Target: a cell division inhibitor from Planctomycetota (possibly a single domain of it).

Target sequence: MDEMTIERAPGGYRLQAECIVPRPLAEVFDFFSAAANLERITPPLVQFHVVTPQPIVMRQGLLIDYKLRIHGLPIKWQSEITAWEPQRRFVDEQRRGPYKFWRHEHLFEPCDGGTRVIDEVHYGVPGGRLIHWLAVGRDVRRIFAYRQAKLKELFA

Starting minibinder: EEEEEEELSDEEREELRELIKEAFEEMEEIAKKYGIDFDPFKEEVKEAARNPKNEDGFLRFFLGWFFRFLAAIFEKRR

Predicted structure:
């Protein structure tokens, strides 16, 4: 069951998304612990690439560099892993990128049917409510909808 | 000749003006932060506003302008 909401929140917006992946927690978490796998669950039009050289060892304090394209605009993005709790949770926060701020919390819970993957994103949009209404809100929804669909496909 | 459905009420237009002002102020602050001359962007918006076809046309222009502005920001952020 896939659920997704975006609501106003202090300084910007909060996205909450949830889906169930039919695999054990360890398998699902290990997929997310390999940063290169993010490329596999991001829409191809975004042209998302992890630039940080391999090997990448996930840990609190790790900086990861990405390249991507949004509406034809090439973007360099750097995130920091600000929390790393194996088999349970991690957080990445934008240090350099297109948002005023971006804090993405990933939660993993065992459940009937496999693993519940929960995404909570707090983000701020340069240009505020207008730019969110015109483009960013739809873009963010599309990215996470694709992510959920791809996870179900990969782990079917 | 044919009546077109009202695109926006007076209340909705006022809200839109407020949203545009908010976006403009944020972008100008960001431009100052990164040492980007905001005047050229400002002049483009003024030119577009001088002869608006409708709100949709202006908003589409504004979105395109926003992404060009964002590109300039990324050239400055290293």
């Amino acid at each position: 069951m896939d659920e997704m909401t975006i609501e106003r929140a202090p300084g910007g917006y909060r996205l909450q998304a949830e889906c169930i992946v039919p695999r054990p927690l360890a398998e699902v978490f290990d997929f997310f612990s390999a940063a290169a796998n993010l490329e596999r669950i991001t829409p191809p039009l975004v042209q998302f690439h992890v630039v940080t050289p391999q090997p990448i060892v996930m840990r609190q304090g790790l900086l990861i560099d990405y390249k991507l394209r949004i509406h034809g605009l090439p973007i360099k993005w750097q995130s920091e892993i600000t929390a790393w709790e194996p088999q349970r949770r991690f957080v990445d926060e934008q240090r350099r990128g297109p948002y005023k701020f971006w804090r993405h919390e990933h939660l993993f819970e065992p459940c009937d049917g496999g693993t519940r993957v929960i995404d909570e994103v707090h983000y701020g949009v340069p240009g505020g409510r207008l730019i969110h209404w015109l483009a960013v809100g739809r873009d963010v929804r599309r990215i996470f909808a694709y992510r959920q669909a791809k996870l179900k496909e990969l782990f079917a | 000749e044919e009546e077109e459905e009202e695109e926006l009420s007076d209340e909705e237009r006022e809200e839109l003006r407020e949203l545009i002002k908010e976006a403009f102020e944020e972008m100008e602050e960001i431009a100052k932060k990164y040492g980007i001359d905001f005047d050229p962007f400002k002049e483009e918006v003024k030119e577009a506003a001088r002869n608006p076809k409708n709100e949709d046309g202006f908003l589409r222009f504004f979105l395109g302008w926003f992404f060009r502005f964002l590109a300039a920001i990324f050239e400055k952020r290293r």

All structures and binding outcomes here were predicted by computation, and none came from an assay.

## Mutant 1: positions 19 and 70

Swapping the binder's Leu19 to Val and Leu70 to Phe seemed to diminish predicted affinity sharply. Leu19, in helix 1, had packed against target Arg129 and Leu130, and Leu70, in helix 3, against target Leu73. The mutant could not be placed reliably, leaving the responsible swap unknown. The starting design remained the current lead.

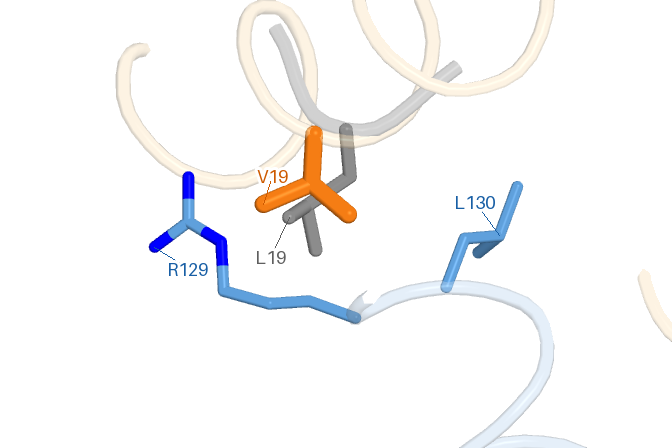
Leu19 to Val beside target Arg129 and Leu130, with the old side chain gray, the new one orange and target residues blue. Dashes in these pictures mark polar contacts in a single prediction; the text follows the consensus of the predictions, so the two can differ.

## Mutant 2: position 70

Introducing Leu70 to Val into the binder decreased its predicted affinity. Valine kept no steady contact with the target, probably because it was too short to reach Leu73 on the target's strand. The swap was dropped.

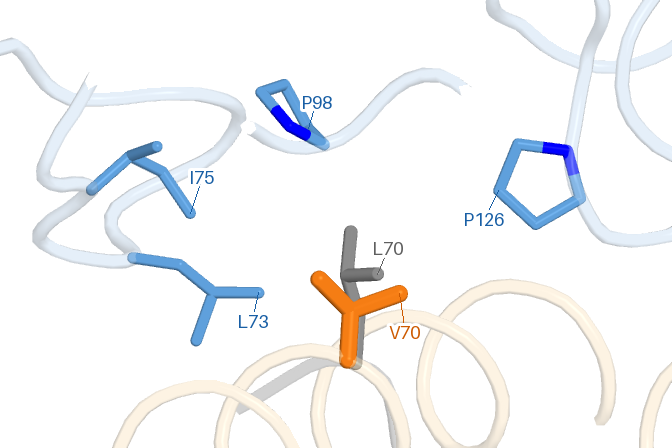
Leu70 to Val beside target Leu73, Ile75, Pro98 and Pro126.

## Mutant 3: position 67

Bearing Phe67 to Lys, the binder was predicted to bind less strongly. The helix 3 phenylalanine had rested on target Ile70 and His71, whereas the mutant's pose was uncertain. A charged side chain may have suited this partly hydrophobic patch poorly. The current lead stood.

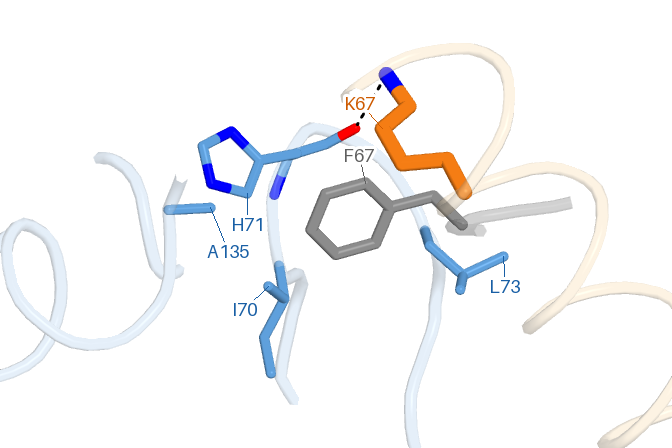
Phe67 to Lys beside target Ile70, His71, Leu73 and Ala135.

## Mutant 4: positions 66 and 67

Phe66 to Arg with Phe67 to Leu seemed to weaken modelled binding greatly. Phe66 had lain against target Pro126 and Ile131, next to Phe67 in helix 3. No dependable pose emerged. Burying arginine's charge among nonpolar residues was a plausible cost, though neither swap was tested alone. Both were discarded.

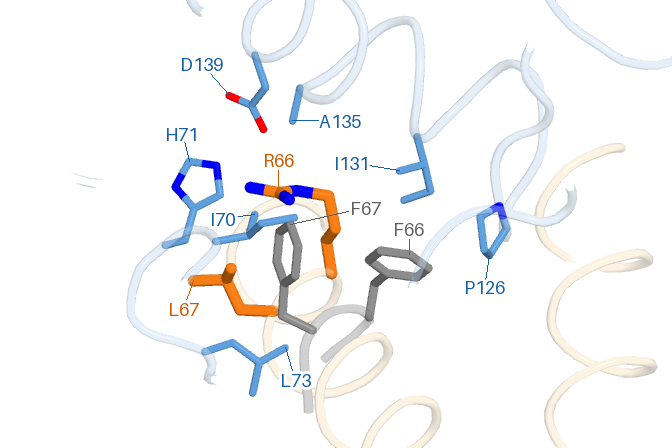
Phe66 to Arg and Phe67 to Leu beside target Ile70, His71, Leu73, Pro126, Ile131 and Ala135.

## Mutant 5: position 77

Introducing Arg77 to Gln increased the binder's predicted affinity. Arginine, at the end of helix 3, had hydrogen-bonded to the backbone of target Gly97, while glutamine only grazed target Arg96. The contacts did not explain the gain, although removing a positive charge near Arg96 may have eased repulsion. This mutant became the current lead.

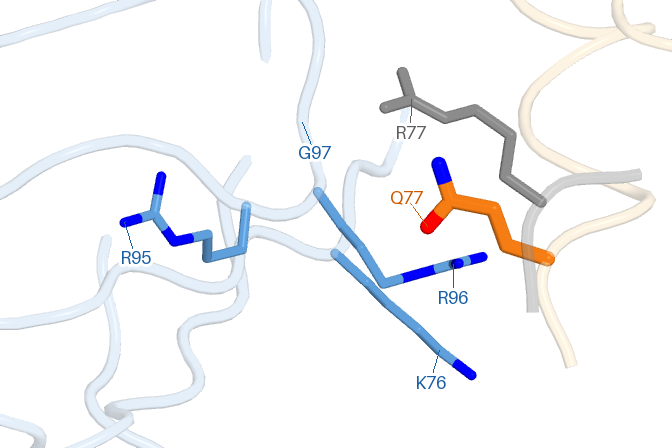
Arg77 to Gln beside target Lys76, Arg95, Arg96 and Gly97.

## Mutant 6: position 16

With Leu16 to Ile in helix 1, the binder was expected to bind less strongly. Leucine had brushed target Leu130, and isoleucine made no lasting contact. Binder Glu26 also stopped packing on target Gly127, and binder Leu59 on target Leu134, suggesting a small shift in how the helices sat. The swap was not kept.

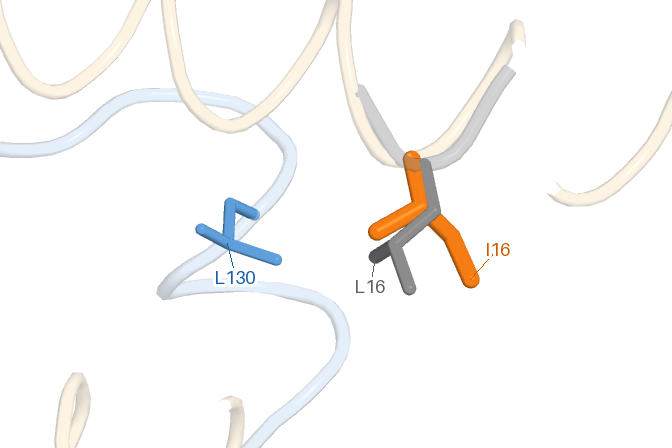
Leu16 to Ile beside target Leu130.

## Mutant 7: positions 26 and 63

Glu26 to Lys with Leu63 to Phe seemed to cut predicted affinity severely. Glu26, in helix 1, had formed a salt bridge with target Lys100 and hydrogen bonds to the backbone of target Gly127 and Gly128. Leu63, in helix 3, had met target Leu134 and Ala135. The mutant found no convincing pose and was dropped. Lysine facing lysine could have been repulsive, but the bulkier Phe63 may also have mattered.

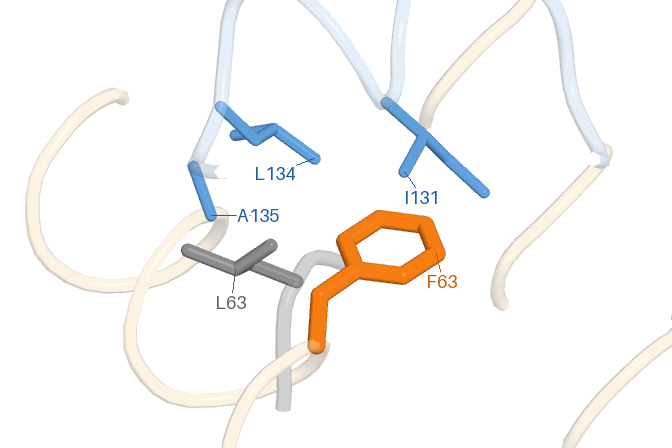
Leu63 to Phe beside target Ile131, Leu134 and Ala135.

## Mutant 8: positions 62 and 66

Introducing Phe62 to Trp and Phe66 to Trp into helix 3 lowered computed affinity. Position 62 kept target Leu130 but traded Ile131 for Leu134. Trp66 hydrogen-bonded to the backbone of target Pro126 and packed on Ile131 and Val136. However, binder Glu22 lost its hydrogen bond to target Arg129, and binder Met27 left Ile131. Two large rings together may have displaced helix 1. The current lead was retained.

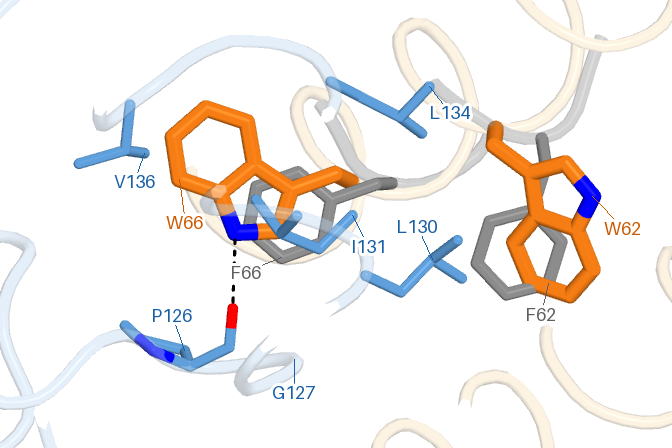
Phe66 to Trp and Phe62 to Trp beside target Pro126, Gly127, Leu130, Ile131, Leu134 and Val136.

## Mutant 9: positions 67 and 74

Bearing Phe67 to Leu and Phe74 to Asn, the binder was predicted to bind more strongly. Leu67 kept target His71 and added Leu73. In helix 3, Phe74 had covered the target's Gly97 and Pro98 loop. Asn74 instead packed on target Ile75 and Lys76, hydrogen-bonded to the Lys76 backbone, and bonded to Arg96 through its own backbone. A small amide plausibly suited this strand's exposed backbone, though the swaps shared the credit. Both entered the current lead.

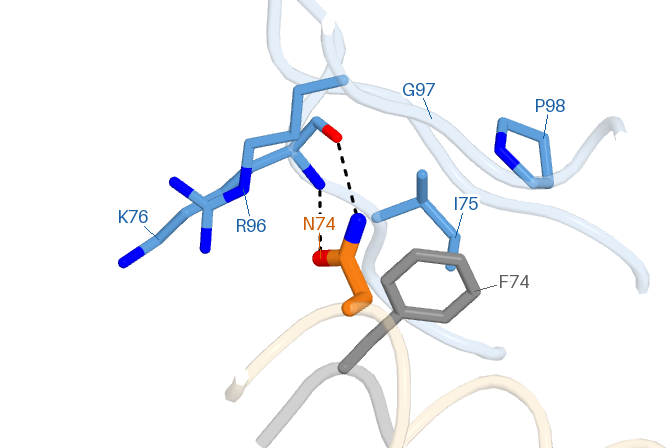
Phe74 to Asn beside target Ile75, Lys76, Arg96, Gly97 and Pro98.

## Mutant 10: positions 22 and 26

Glu22 to Tyr with Glu26 to Gln seemed to diminish predicted affinity drastically. These helix 1 glutamates had formed salt bridges with target Arg129 and Lys100, respectively. The mutant's placement was unreliable, but neutral replacements could not have paired with those charges, which likely contributed. Neither swap was kept.

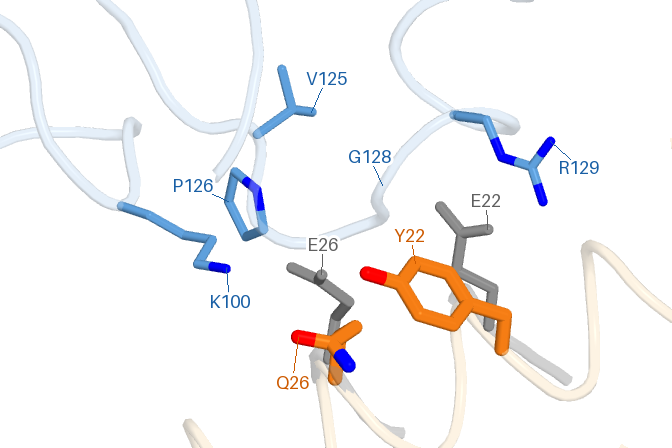
Glu22 to Tyr and Glu26 to Gln, laid onto the earlier design's pose, beside target Lys100, Gly128 and Arg129.

## Mutant 11: positions 26 and 62

Introducing Glu26 to Lys and Phe62 to Met greatly decreased predicted affinity. Glu26 had paired with target Lys100, and Phe62 had touched target Ile131. Again no trustworthy pose appeared. Both mutants carrying Lys26 had fared badly, implicating the charge reversal without isolating it. The current lead stayed.

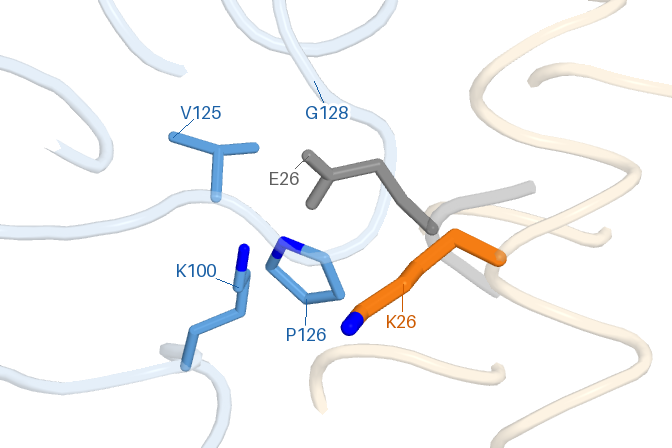
Glu26 to Lys, laid onto the earlier design's pose, beside target Lys100, Val125, Pro126 and Gly128.

## Mutant 12: position 30

Carrying Ile30 to Leu in helix 1, the binder was predicted to bind with about the same strength. Leucine kept target Pro126 but lost Lys100, while binder Leu63 gained target Ala135 and binder Leu70 gained target Pro98. Either aliphatic shape apparently served against the proline. Ile30 was retained.

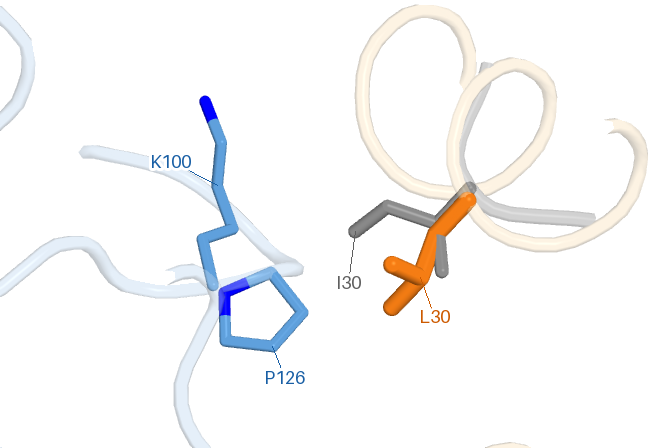
Ile30 to Leu beside target Lys100 and Pro126.

## Mutant 13: positions 27 and 67

Met27 to Val with Leu67 to Ala seemed to reduce modelled affinity. Valine, in helix 1, lost methionine's contact with target Gly127. Alanine lost target His71 and scarcely reached Leu73. Binder Glu22 also gave up its packing and backbone hydrogen bond with target Arg129. Shortening both side chains probably left the interface underfilled, and the mutant was set aside.

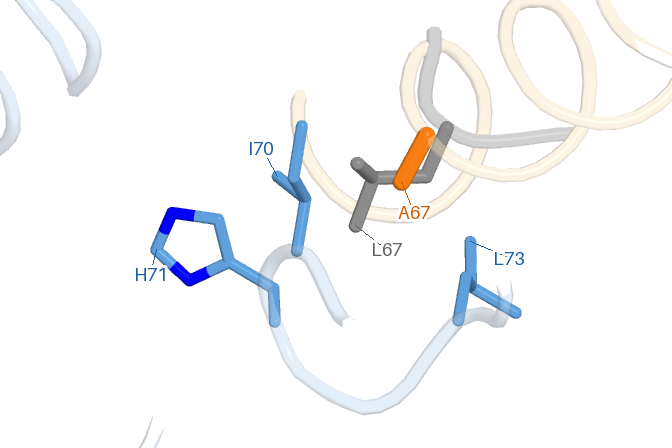
Leu67 to Ala beside target Ile70, His71 and Leu73.

## Mutant 14: positions 16 and 26

Introducing Leu16 to Gln and Glu26 to Trp lowered predicted affinity steeply. Position 16 had no stable target contact before or after. Trp26 packed on target Lys100 and Pro126 but could not form the salt bridge, and binder Glu22 lost its hydrogen bond to target Arg129. A new salt bridge between binder Glu75 and target Lys76 evidently did not compensate. Both swaps were dropped.

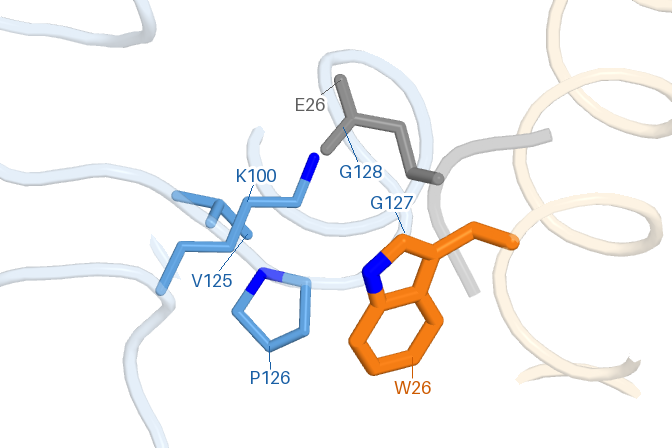
Glu26 to Trp beside target Lys100, Val125, Pro126, Gly127 and Gly128.

## Mutant 15: positions 66 and 75

Bearing Phe66 to Trp and Glu75 to Lys, the binder was expected to bind more strongly. Trp66 kept target Ile131, reached Val136 and hydrogen-bonded to the Pro126 backbone, which phenylalanine's ring could not do. Position 75, late in helix 3, only skimmed target Arg96 either way. The contacts pointed to tryptophan, now without Trp62 beside it, but its effect was not isolated. This became the current lead.

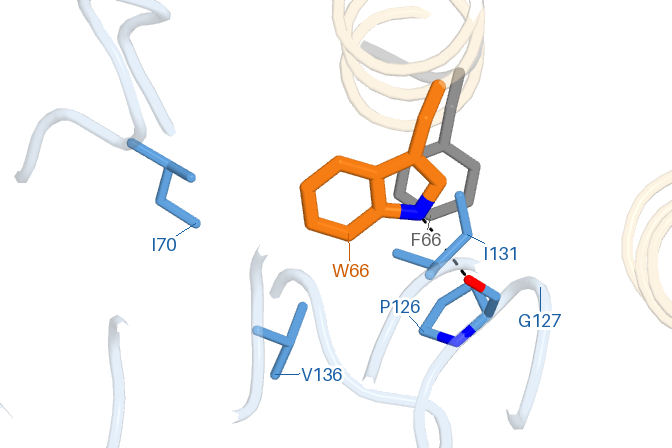
Phe66 to Trp beside target Ile70, Pro126, Gly127, Ile131 and Val136.

## Mutant 16: positions 62 and 78

Phe62 to Tyr with Arg78 to Gln seemed to enhance predicted affinity. Phe62 had come to make only glancing contact with target Leu134, whereas tyrosine packed on Leu130. At the binder's tail, arginine had made no steady contact, and glutamine settled against target Lys76. Better ring packing or less positive charge near that lysine could have helped. Both swaps joined the current lead.

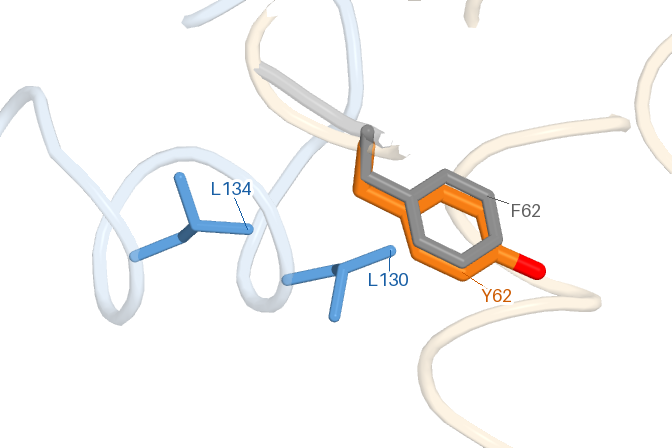
Phe62 to Tyr beside target Leu130 and Leu134.

## Mutant 17: position 27

Introducing Met27 to Phe sharply decreased the binder's predicted affinity. The ring kept target Gly127 and added Pro126 and Ile131. However, binder Glu22 lost its packing and backbone hydrogen bond with target Arg129, and binder Ile30 left target Lys100. In these surroundings, the rigid ring may have pushed helix 1 out of position. The current lead was unchanged.

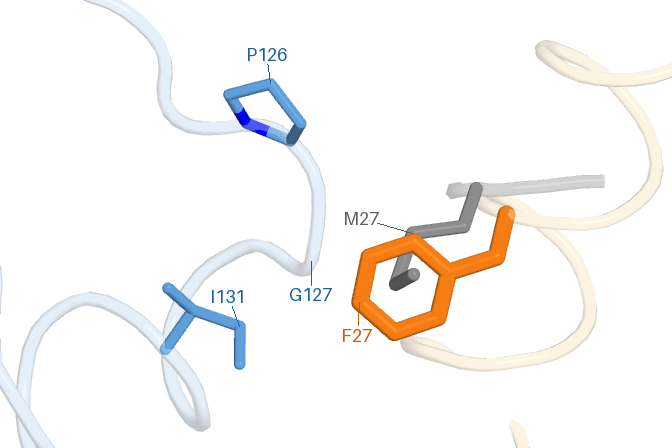
Met27 to Phe beside target Pro126, Gly127 and Ile131.

## Mutant 18: positions 16, 26, 27 and 48

Bearing Leu16 to Ile, Glu26 to Asp, Met27 to Phe and Ala48 to Met, the binder was predicted to bind more strongly. Asp26 preserved the salt bridge to target Lys100 and moved the backbone hydrogen bond from Gly128 to Gly127. Phe27 again covered target Pro126, Gly127 and Ile131, but binder Glu22 now kept its hold on target Arg129. Neither Ile16 nor Met48, in helix 2, steadily touched the target.

Ile16 and Phe27 had each lowered predicted affinity alone, so context mattered. The shorter aspartate perhaps let helix 1 accommodate the ring, though no mutant tested this separately. All four swaps passed into the current lead.

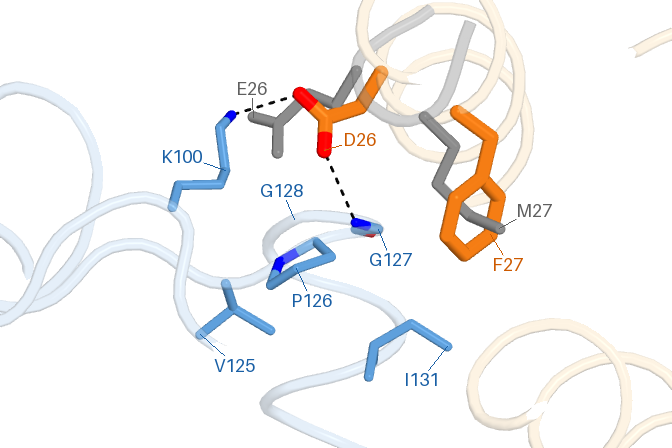
Glu26 to Asp and Met27 to Phe beside target Lys100, Pro126, Gly127, Gly128 and Ile131.

## Mutant 19: positions 30, 63, 66 and 77

Together, Ile30 to Met, Leu63 to Ile, Trp66 to Tyr and Gln77 to Val seemed to diminish predicted affinity. Met30 kept target Pro126, and Ile63 added Ala135 to Leu134. Tyr66 lost tryptophan's contacts with target Ile70, His71 and Ala135. Val77 still touched target Arg96 but lacked the hydrogen bonds that Gln77 had by then formed with Arg96 and Gly97. Either loss could have accounted for the decline, and no swap was kept.

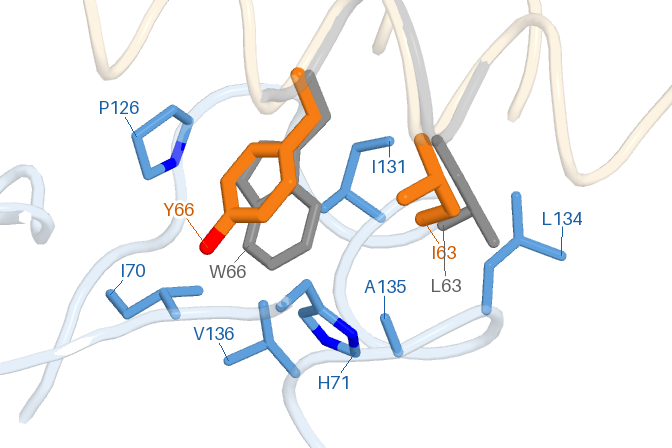
Trp66 to Tyr and Leu63 to Ile beside target Ile70, His71, Pro126, Ile131, Leu134, Ala135 and Val136.

## What the predictions favored

Mutant 18 was the best design overall, with a confidently modelled interface and far better predicted binding than the start.

Final sequence: EEEEEEELSDEEREEIRELIKEAFEDFEEIAKKYGIDFDPFKEEVKEMARNPKNEDGFLRFYLGWWLRFLAAINKKQQ

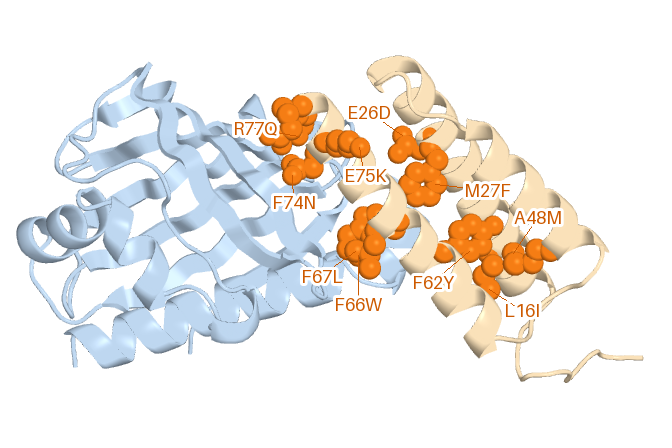
The final complex, with the target pale blue, the binder pale orange and side chains differing from the start as orange spheres.

On helix 1, the predictions favored acids at binder positions 22 and 26, facing target Arg129 and Lys100. Leu19 and Ala23 covered target Leu130, and either isoleucine or leucine at position 30 served against Pro126. Phe27 was favored only alongside other swaps, including Asp26.

On helix 3, they favored a hydrophobic face. Trp66 sat at its center, spanning target Ile70, His71, Pro126, Ile131, Ala135 and Val136. Binder Phe58, Leu59, Tyr62 and Leu63 covered target Leu130 and Leu134, while binder Leu67 and Leu70 packed around target Ile70, Leu73 and Pro98. Toward the tail, neutral amides at positions 74, 77 and 78 supplied hydrogen bonds to target Lys76, Arg96 and Gly97.

The predictions disfavored mutants that removed the acid at 26, put a positive charge at 66 or 67, shortened 67 to alanine or 70 to valine, or paired tryptophans at 62 and 66. Most of these lessons came from combined swaps, so they held most firmly for the combinations tried.